# A nanobody against an Ilumatobacter PRC-barrel protein

A glutamate sits near the end of the target chain, its negative charge on a loop just beyond a helix. The target is a PRC-barrel domain-containing protein from Ilumatobacter, possibly just one domain of it. All structures and binding effects here are computed, not measured.

Target: MSEHLPHSTSYRGHDVVDPTHRLIGTISDVVFDDHGDPQWAVVDLGLLRSSHYLPVASGYMTESGEFVVPFDKKVVKSAPKVERNHVVDATVSRELERHYELT

Starting nanobody: QVQLVESGGGLVQPRGSLRLSCAASGFTYRIWMMSWYRQAPGKEREMVSTITSILPFTNYSDSVKGRFTISRDNAKNTVYLHMNSLKPEDTAVYYCNALYNNRQPWGQGTQVTVSS

Co-folded model of the target and the binder:
């Protein structure tokens, strides 16, 4: 049931793309929930030198190793930024849920 | 209890049109993306078209671009595939699929047959 095996659940280093396969960024870290399941991906946006959270539940990994999400880069850029040494507390989690549940 | 139900398939003449529907029910979380796939006899299932729920993107395989259009009706929780200029090569079972809670539930499929 759990796909949460250390070597089989690596997201780090995989490109994040929109549904037209345009590059958004690269996954640098994953935040897990209290049950040990991936909850948030930390995505580095390259030239912008910023990292942003996105919900792991919103995407899927292709056979070629791309993580496809149903957002364009602008949606990810406007999500709460990841600060070094920050965890996703309840306040940040609510903000992220609001951001990604538009309409 | 999560269900995707396809309808609208049938037999059609070449250059004809069909509209497929995929009705979603039993979903308690956001459906992030809905897609149409098809599988012809002896071939692998292939993506036909996809539509997202946030900042709607649509995407089409090269073989259907310009002929097929995906759309959605959020009030009915339904996605449509408008198929025009149909060719015998479009004959397949068409499946609806959703990206839902990091899973991809599938419908049962609807047969489209384009006479040769």
């Amino acid at each position: 049931m759990s796909e949460h095996l250390p070597h089989s659940t690596s997201y780090r280093g995989h490109d994040v793309v929109d549904p037209t396969h345009r590059l958004i960024g690269t996954i640098s870290d994953v935040v897990f929930d209290d049950h040990g399941d991936p909850q948030w991906a930390v995505v580095d946006l390259g030239l912008l030198r910023s990292s942003h959270y996105l919900p792991v539940a919103s995407g899927y990994m292709t056979e070629s190793g791309e993580f496809v999400v149903p957002f364009d880069k602008k949606v990810v850029k406007s999500a709460p930024k990841v600060e070094r040494n920050h965890v996703v507390d309840a306040t940040v989690s609510r903000e992220l849920e609001r951001h990604y549940e538009l309409t | 209890q999560v269900q995707l139900v396809e309808s609208g398939g049938g037999l059609v003449q070449p250059r004809g049109s069909l509209r497929l529907s995929c009705a979603a029910s039993g979903f308690t979380y956001r459906i992030w993306m809905m897609s149409w796939y098809r599988q012809a006899p002896g071939k692998e299932r292939e993506m036909v078209s996809t539509i997202t729920s946030i900042l709607p993107f649509t995407n089409y395989s090269d073989s259907v671009k310009g002929r097929f259009t995906i759309s959605r009706d959020n009030a009915k929780n339904t996605v449509y595939l408008h198929m025009n200029s149909l060719k015998p090569e479009d004959t397949a079972v068409y499946y609806c699929n959703a990206l839902y809670n990091n899973r991809q539930p599938w419908g049962q499929g609807t047969q489209v047959t384009v006479s040769s």

Numbering is sequential along each chain, not by an antibody scheme. Mutations always belong to the binder, whose variable loops are CDR1, CDR2 and CDR3. The starting nanobody, our first working design, has no reliable pose on the target.

## Trial 1

Problem: Our budget covers only variants that improve binding. Does M33F (CDR1) with N102D (CDR3) qualify?

Solution: It doesn't; predicted binding goes down. With the new ring and negative charge, the pose is still uncertain, so contacts cannot say why.

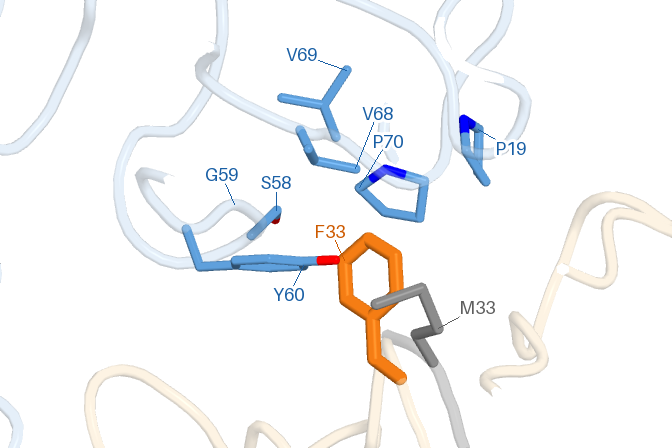
M33F near target P19, Y60 and V68, with the old side chain gray, the new one orange and target residues blue. The close-ups each come from a single predicted structure, whose polar contacts are dashed; the text follows the consensus of the predictions, so the two can differ.

## Trial 2

Problem: Is the CDR2 pair F57Y and N59D deleterious to binding?

Solution: Yes, it is predicted to be. A hydroxyl and a carboxylate make the loop more polar without settling its placement.

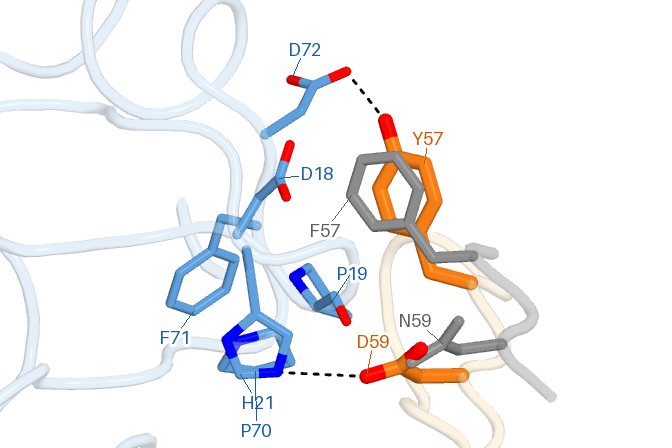
F57Y and N59D near target D18, P19, F71 and D72.

## Trial 3

Problem: Could R30H (CDR1) with L99Y (CDR3) weaken the interaction?

Solution: Yes, the model suggests it does. Both flexible side chains become rings, and there is still no trustworthy interface to inspect.

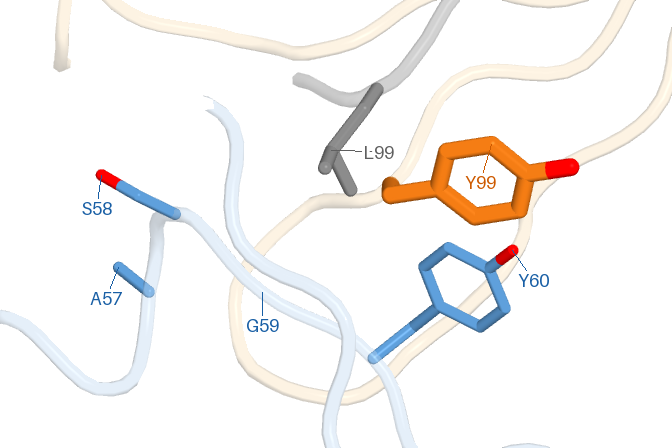
L99Y near target A57, S58, G59 and Y60.

## Trial 4

Problem: Before we order I54D (CDR2) with N102H (CDR3), do they hurt binding?

Solution: Yes, predicted binding suffers. Charging a hydrophobic position may be costly, but without a dependable pose that is a guess.

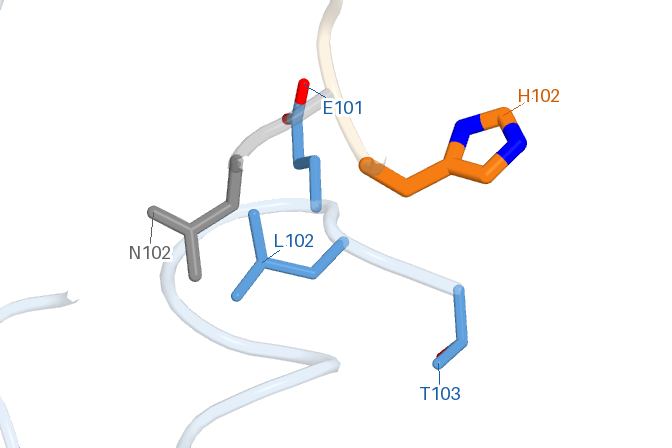
N102H near target E101, L102 and T103, with the old binder laid onto the new pose.

## Trial 5

Problem: Is the interaction likely to be reinforced by R30H (CDR1) with F57I (CDR2)?

Solution: No, it is predicted to be undermined. Placement remains unresolved, and neither mutation can be blamed alone.

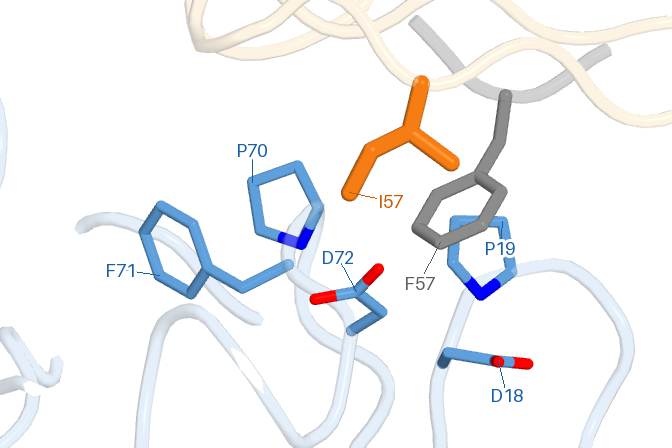
F57I near target D18, P19, F71 and D72.

## Trial 6

Problem: Does R30K (CDR1) with I54M (CDR2) earn a place in our budget?

Solution: It does; predicted binding goes up, and a credible pose appears. Binder K30 forms a salt bridge with target E101 and a hydrogen bond to its backbone. Binder M54 rests against target V75 and Y100, helical residues that plausibly suit a flexible, nonpolar chain. Both mutations enter the working design.

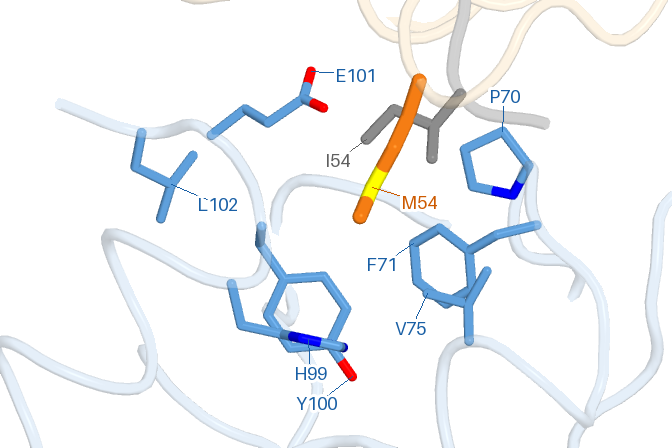
I54M near target V75, Y100 and E101.

## Trial 7

Problem: Are T52I and N59S, both in CDR2, deleterious?

Solution: Yes, severely so in the prediction. Binder T52 had leaned on target P70, while N59 only grazed target T20. Now the pose is unreliable, perhaps because isoleucine crowds the proline.

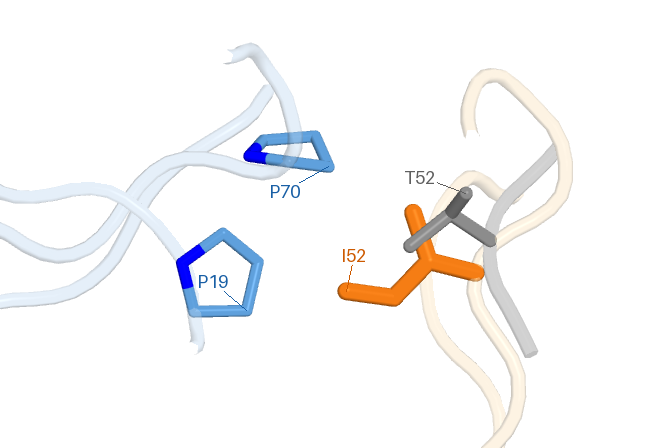
T52I near target P19 and P70.

## Trial 8

Problem: Could L99H with N102T, both in CDR3, weaken the interaction?

Solution: Yes, the model expects so. Binder L99 covered target S58, G59, Y60 and P70; histidine reaches only Y60. Binder N102 hydrogen-bonded to target Y11 and the backbone of A57 and G59; threonine just rests on target P6. The pose shifts, and new contacts from binder Y29 apparently cannot offset these losses and that of the K30 salt bridge.

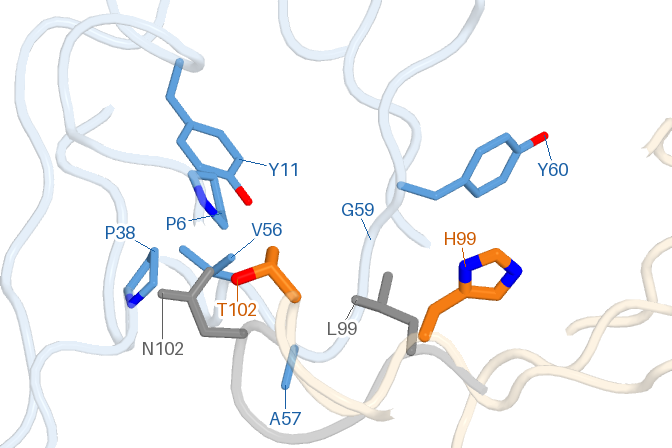
N102T and L99H near target P6, Y11, A57 and Y60, with the old binder laid onto the new pose.

## Trial 9

Problem: Before T52F and L55M (both CDR2) go on the order sheet, do they hurt binding?

Solution: Yes, predicted binding suffers badly. The old residues touched target P70 and V75 respectively; the variant has no dependable pose. Bulk at binder position 52 is again a suspect, though never tested alone.

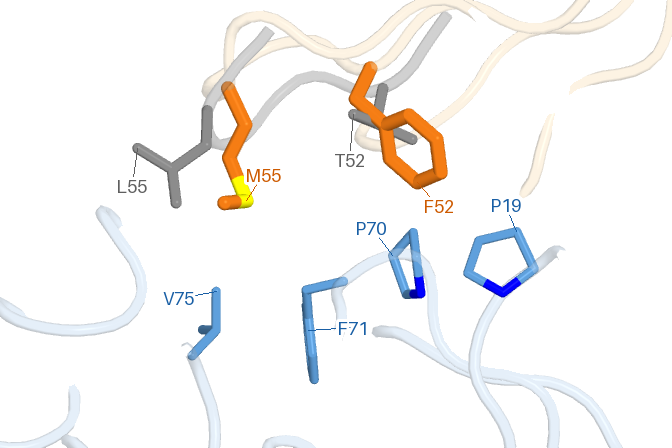
L55M and T52F near target P70, F71 and V75, with the variant laid onto the earlier design's pose.

## Trial 10

Problem: Is the interaction likely to be reinforced by L55S with F57I, both in CDR2?

Solution: Yes, the prediction is that it is. Binder S55 scarcely brushes target V75, where leucine had packed, but I57 adds target F71 and D72 to phenylalanine's contact with P19. Binder M54 also reaches target E101. Smaller side chains may let the loop seat more closely. We keep both, noting that F57I fared differently in trial 5, with another partner and background.

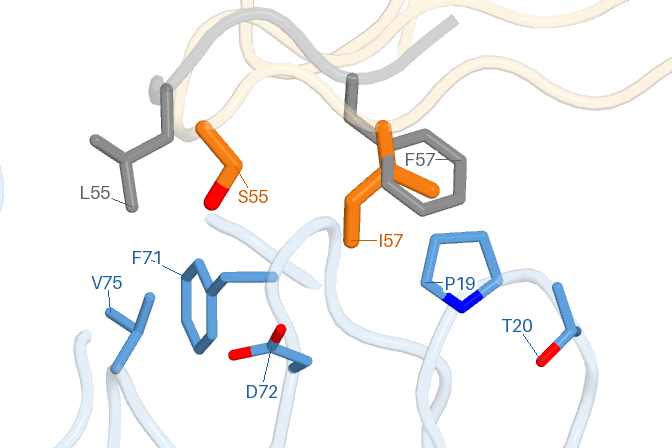
F57I and L55S near target P19, F71, D72 and V75.

## Trial 11

Problem: We can pay only for gains. Does S53T (CDR2) with L99F (CDR3) qualify?

Solution: It doesn't; predicted binding is flat. Binder position 53 loses a faint touch on target E101. Binder F99 keeps target S58 and G59 but gives up Y60 and P70, and N102 loses bonds to target V56 and A57. Extra CDR1 and CDR2 packing may compensate. The working design stays.

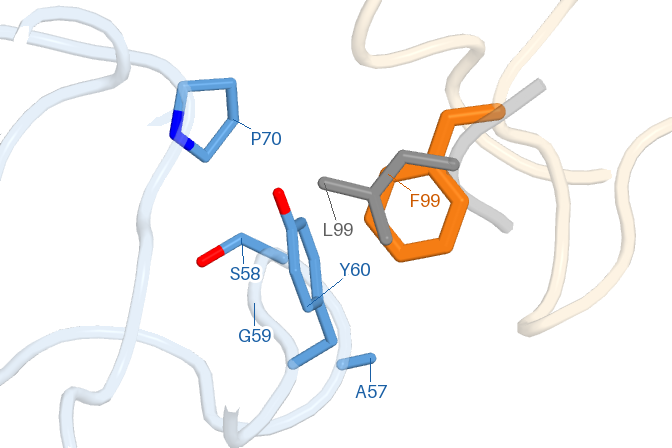
L99F near target S58, G59, Y60 and P70.

## Trial 12

Problem: Is W32Y (CDR1) with N102Y (CDR3) deleterious?

Solution: No, it is predicted to be neutral. Binder Y32 keeps most of tryptophan's packing, losing target P55 but hydrogen-bonding to the backbone of target Y100. Binder Y102 trades backbone partners, target V56 and G59 for P38, and retains its main-chain bond to A57. The exchanges seem to balance, and neither mutation is kept.

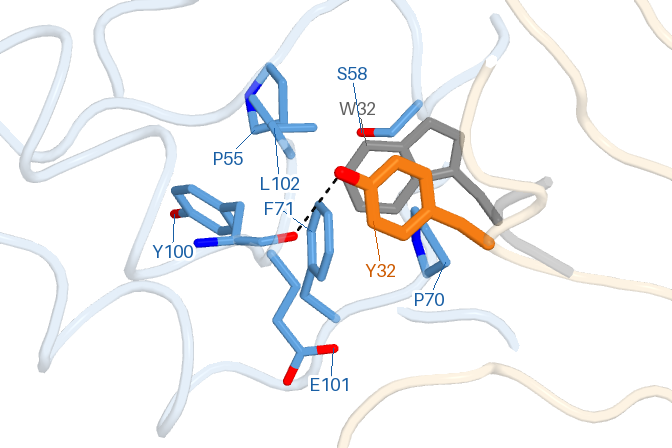
W32Y near target P55, P70, F71 and Y100.

## Trial 13

Problem: Could L99I with N101F, both in CDR3, weaken the interaction?

Solution: Yes, and the computed loss is large. Binder L99 lay across target S58 to Y60 and P70, and N101 skimmed target A57. No reliable pose survives; earlier branching or a large ring may fit poorly here.

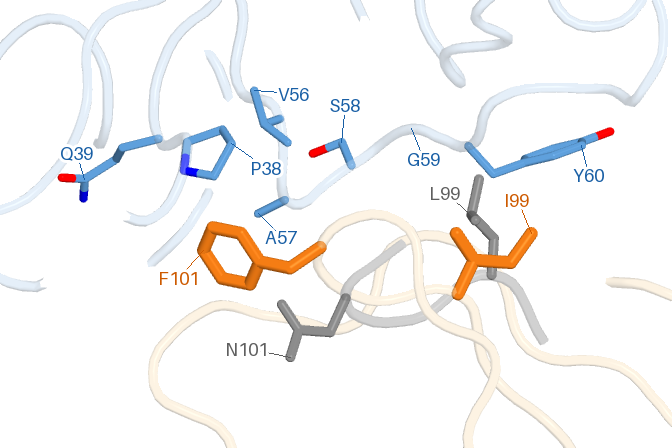
L99I and N101F near target A57, S58, G59 and Y60.

## Trial 14

Problem: Before we order K30H (CDR1) with N102T (CDR3), do they hurt binding?

Solution: Yes, predicted binding drops sharply. Binder H30 bonds to the backbone of target E101 but loses lysine's salt bridge and its packing on target L102. Binder T102 still touches target A57, without asparagine's hydrogen bonds to V56, A57 and G59. Loosening two loops at once may explain the size of the drop.

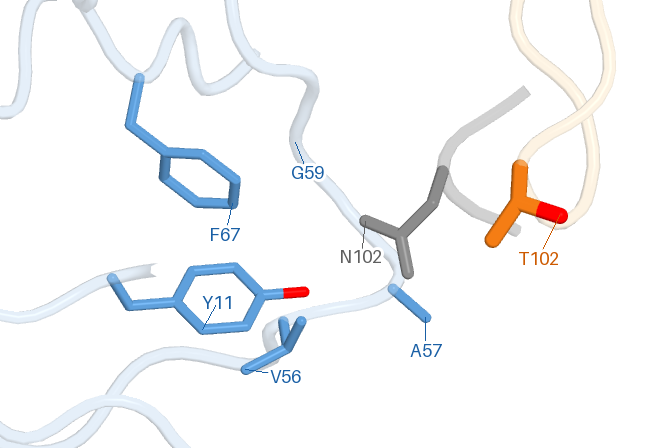
N102T near target V56, A57 and G59.

## Trial 15

Problem: Is the interaction likely to be reinforced by T52A with M54V, both in CDR2?

Solution: No, it is predicted to be greatly undermined. Binder A52 still meets target P70, but V54 touches only target F71, abandoning V75, Y100 and E101. Valine probably lacks methionine's reach, although the alanine may share the blame.

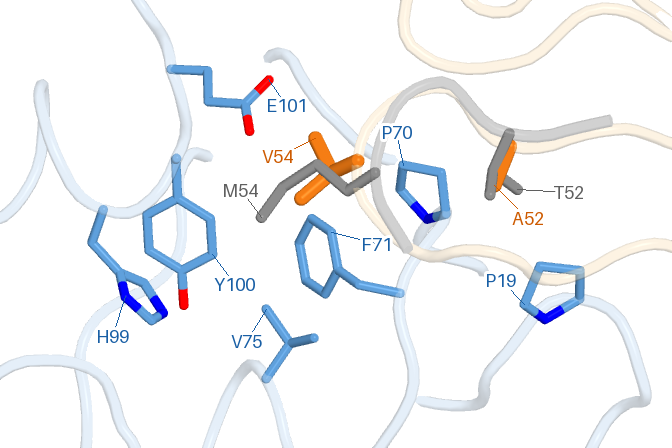
M54V and T52A near target P70, F71, V75 and Y100.

## Trial 16

Problem: Does the CDR3 pair L99Q and Q104R merit our budget?

Solution: It does; predicted binding rises substantially. Binder Q99 loses target P70 but keeps S58, G59 and Y60, and adds hydrogen bonds to the backbone of target A57 and G59. Its amide can satisfy polar groups that leucine could only cover. Binder R104 lies against target Y60, as glutamine did. Binder K30 swaps its salt bridge for a main-chain bond with target E101, so that charge pair looks dispensable. Both mutations are carried forward.

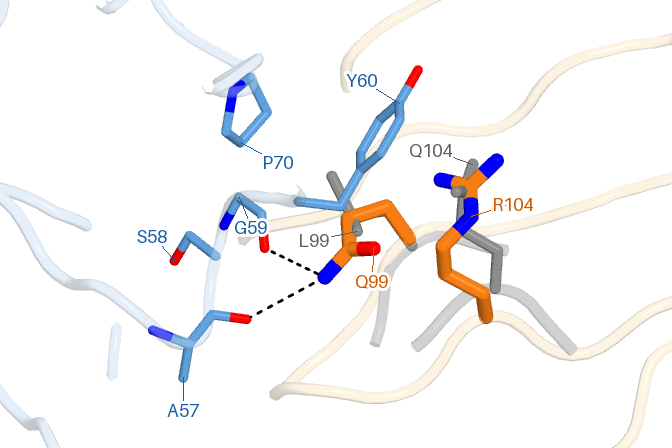
L99Q and Q104R near target A57, G59 and Y60.

## Trial 17

Problem: Is K30R (CDR1) with Q99F (CDR3) deleterious?

Solution: Yes, according to the model. Binder R30 preserves the main-chain bond with target E101. Binder F99 covers the same target residues as glutamine but loses both hydrogen bonds, the likeliest cause, though not an isolated one. The working design stays.

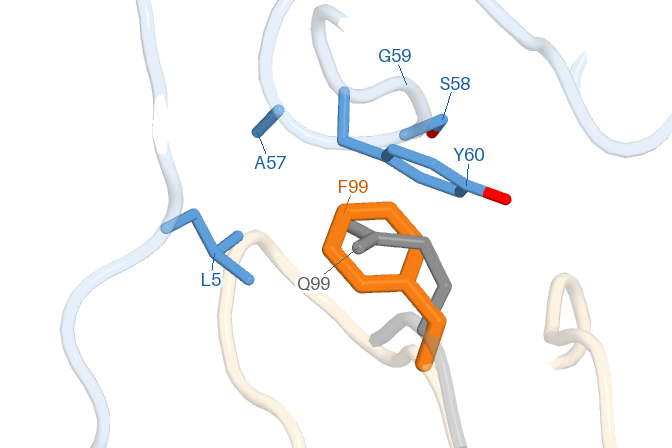
Q99F near target A57, S58, G59 and Y60.

## What this target wants

The best design, from trial 16, carries R30K, I54M, L55S, F57I, L99Q and Q104R. It has a confidently modelled interface and is predicted to bind far better than the start.

Final nanobody: QVQLVESGGGLVQPRGSLRLSCAASGFTYKIWMMSWYRQAPGKEREMVSTITSMSPITNYSDSVKGRFTISRDNAKNTVYLHMNSLKPEDTAVYYCNAQYNNRRPWGQGTQVTVSS

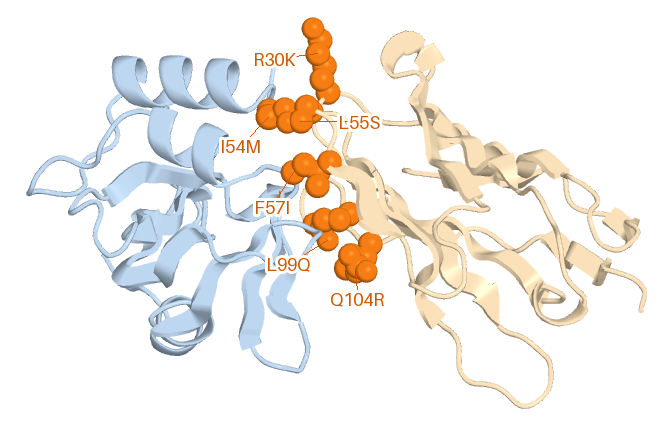
The whole final complex, target pale blue and binder pale orange, with side chains that differ from the start as orange spheres.

Because mutations came in pairs, preferences at single positions are inferences. In CDR3, the predictions favor hydrogen bonding to the target backbone around A57 and G59, with glutamine at binder position 99. Binder N101 and N102 add main-chain bonds to target A57, and R104 rests on target Y60.

In CDR2, they favor a long, nonpolar M54 against target V75 and Y100, a modestly sized T52 on target P70, and I57 against target P19, F71 and D72, accompanied by a small S55. In CDR1, they favor K30 beside target E101, while binder Y29, I31 and M33 supply hydrophobic packing on target L102, P70 and Y60 respectively.

The predictions argue against histidine at binder position 30, either enlarging or shrinking T52, aspartate or valine at 54, threonine at 102, and giving up the amide at 99.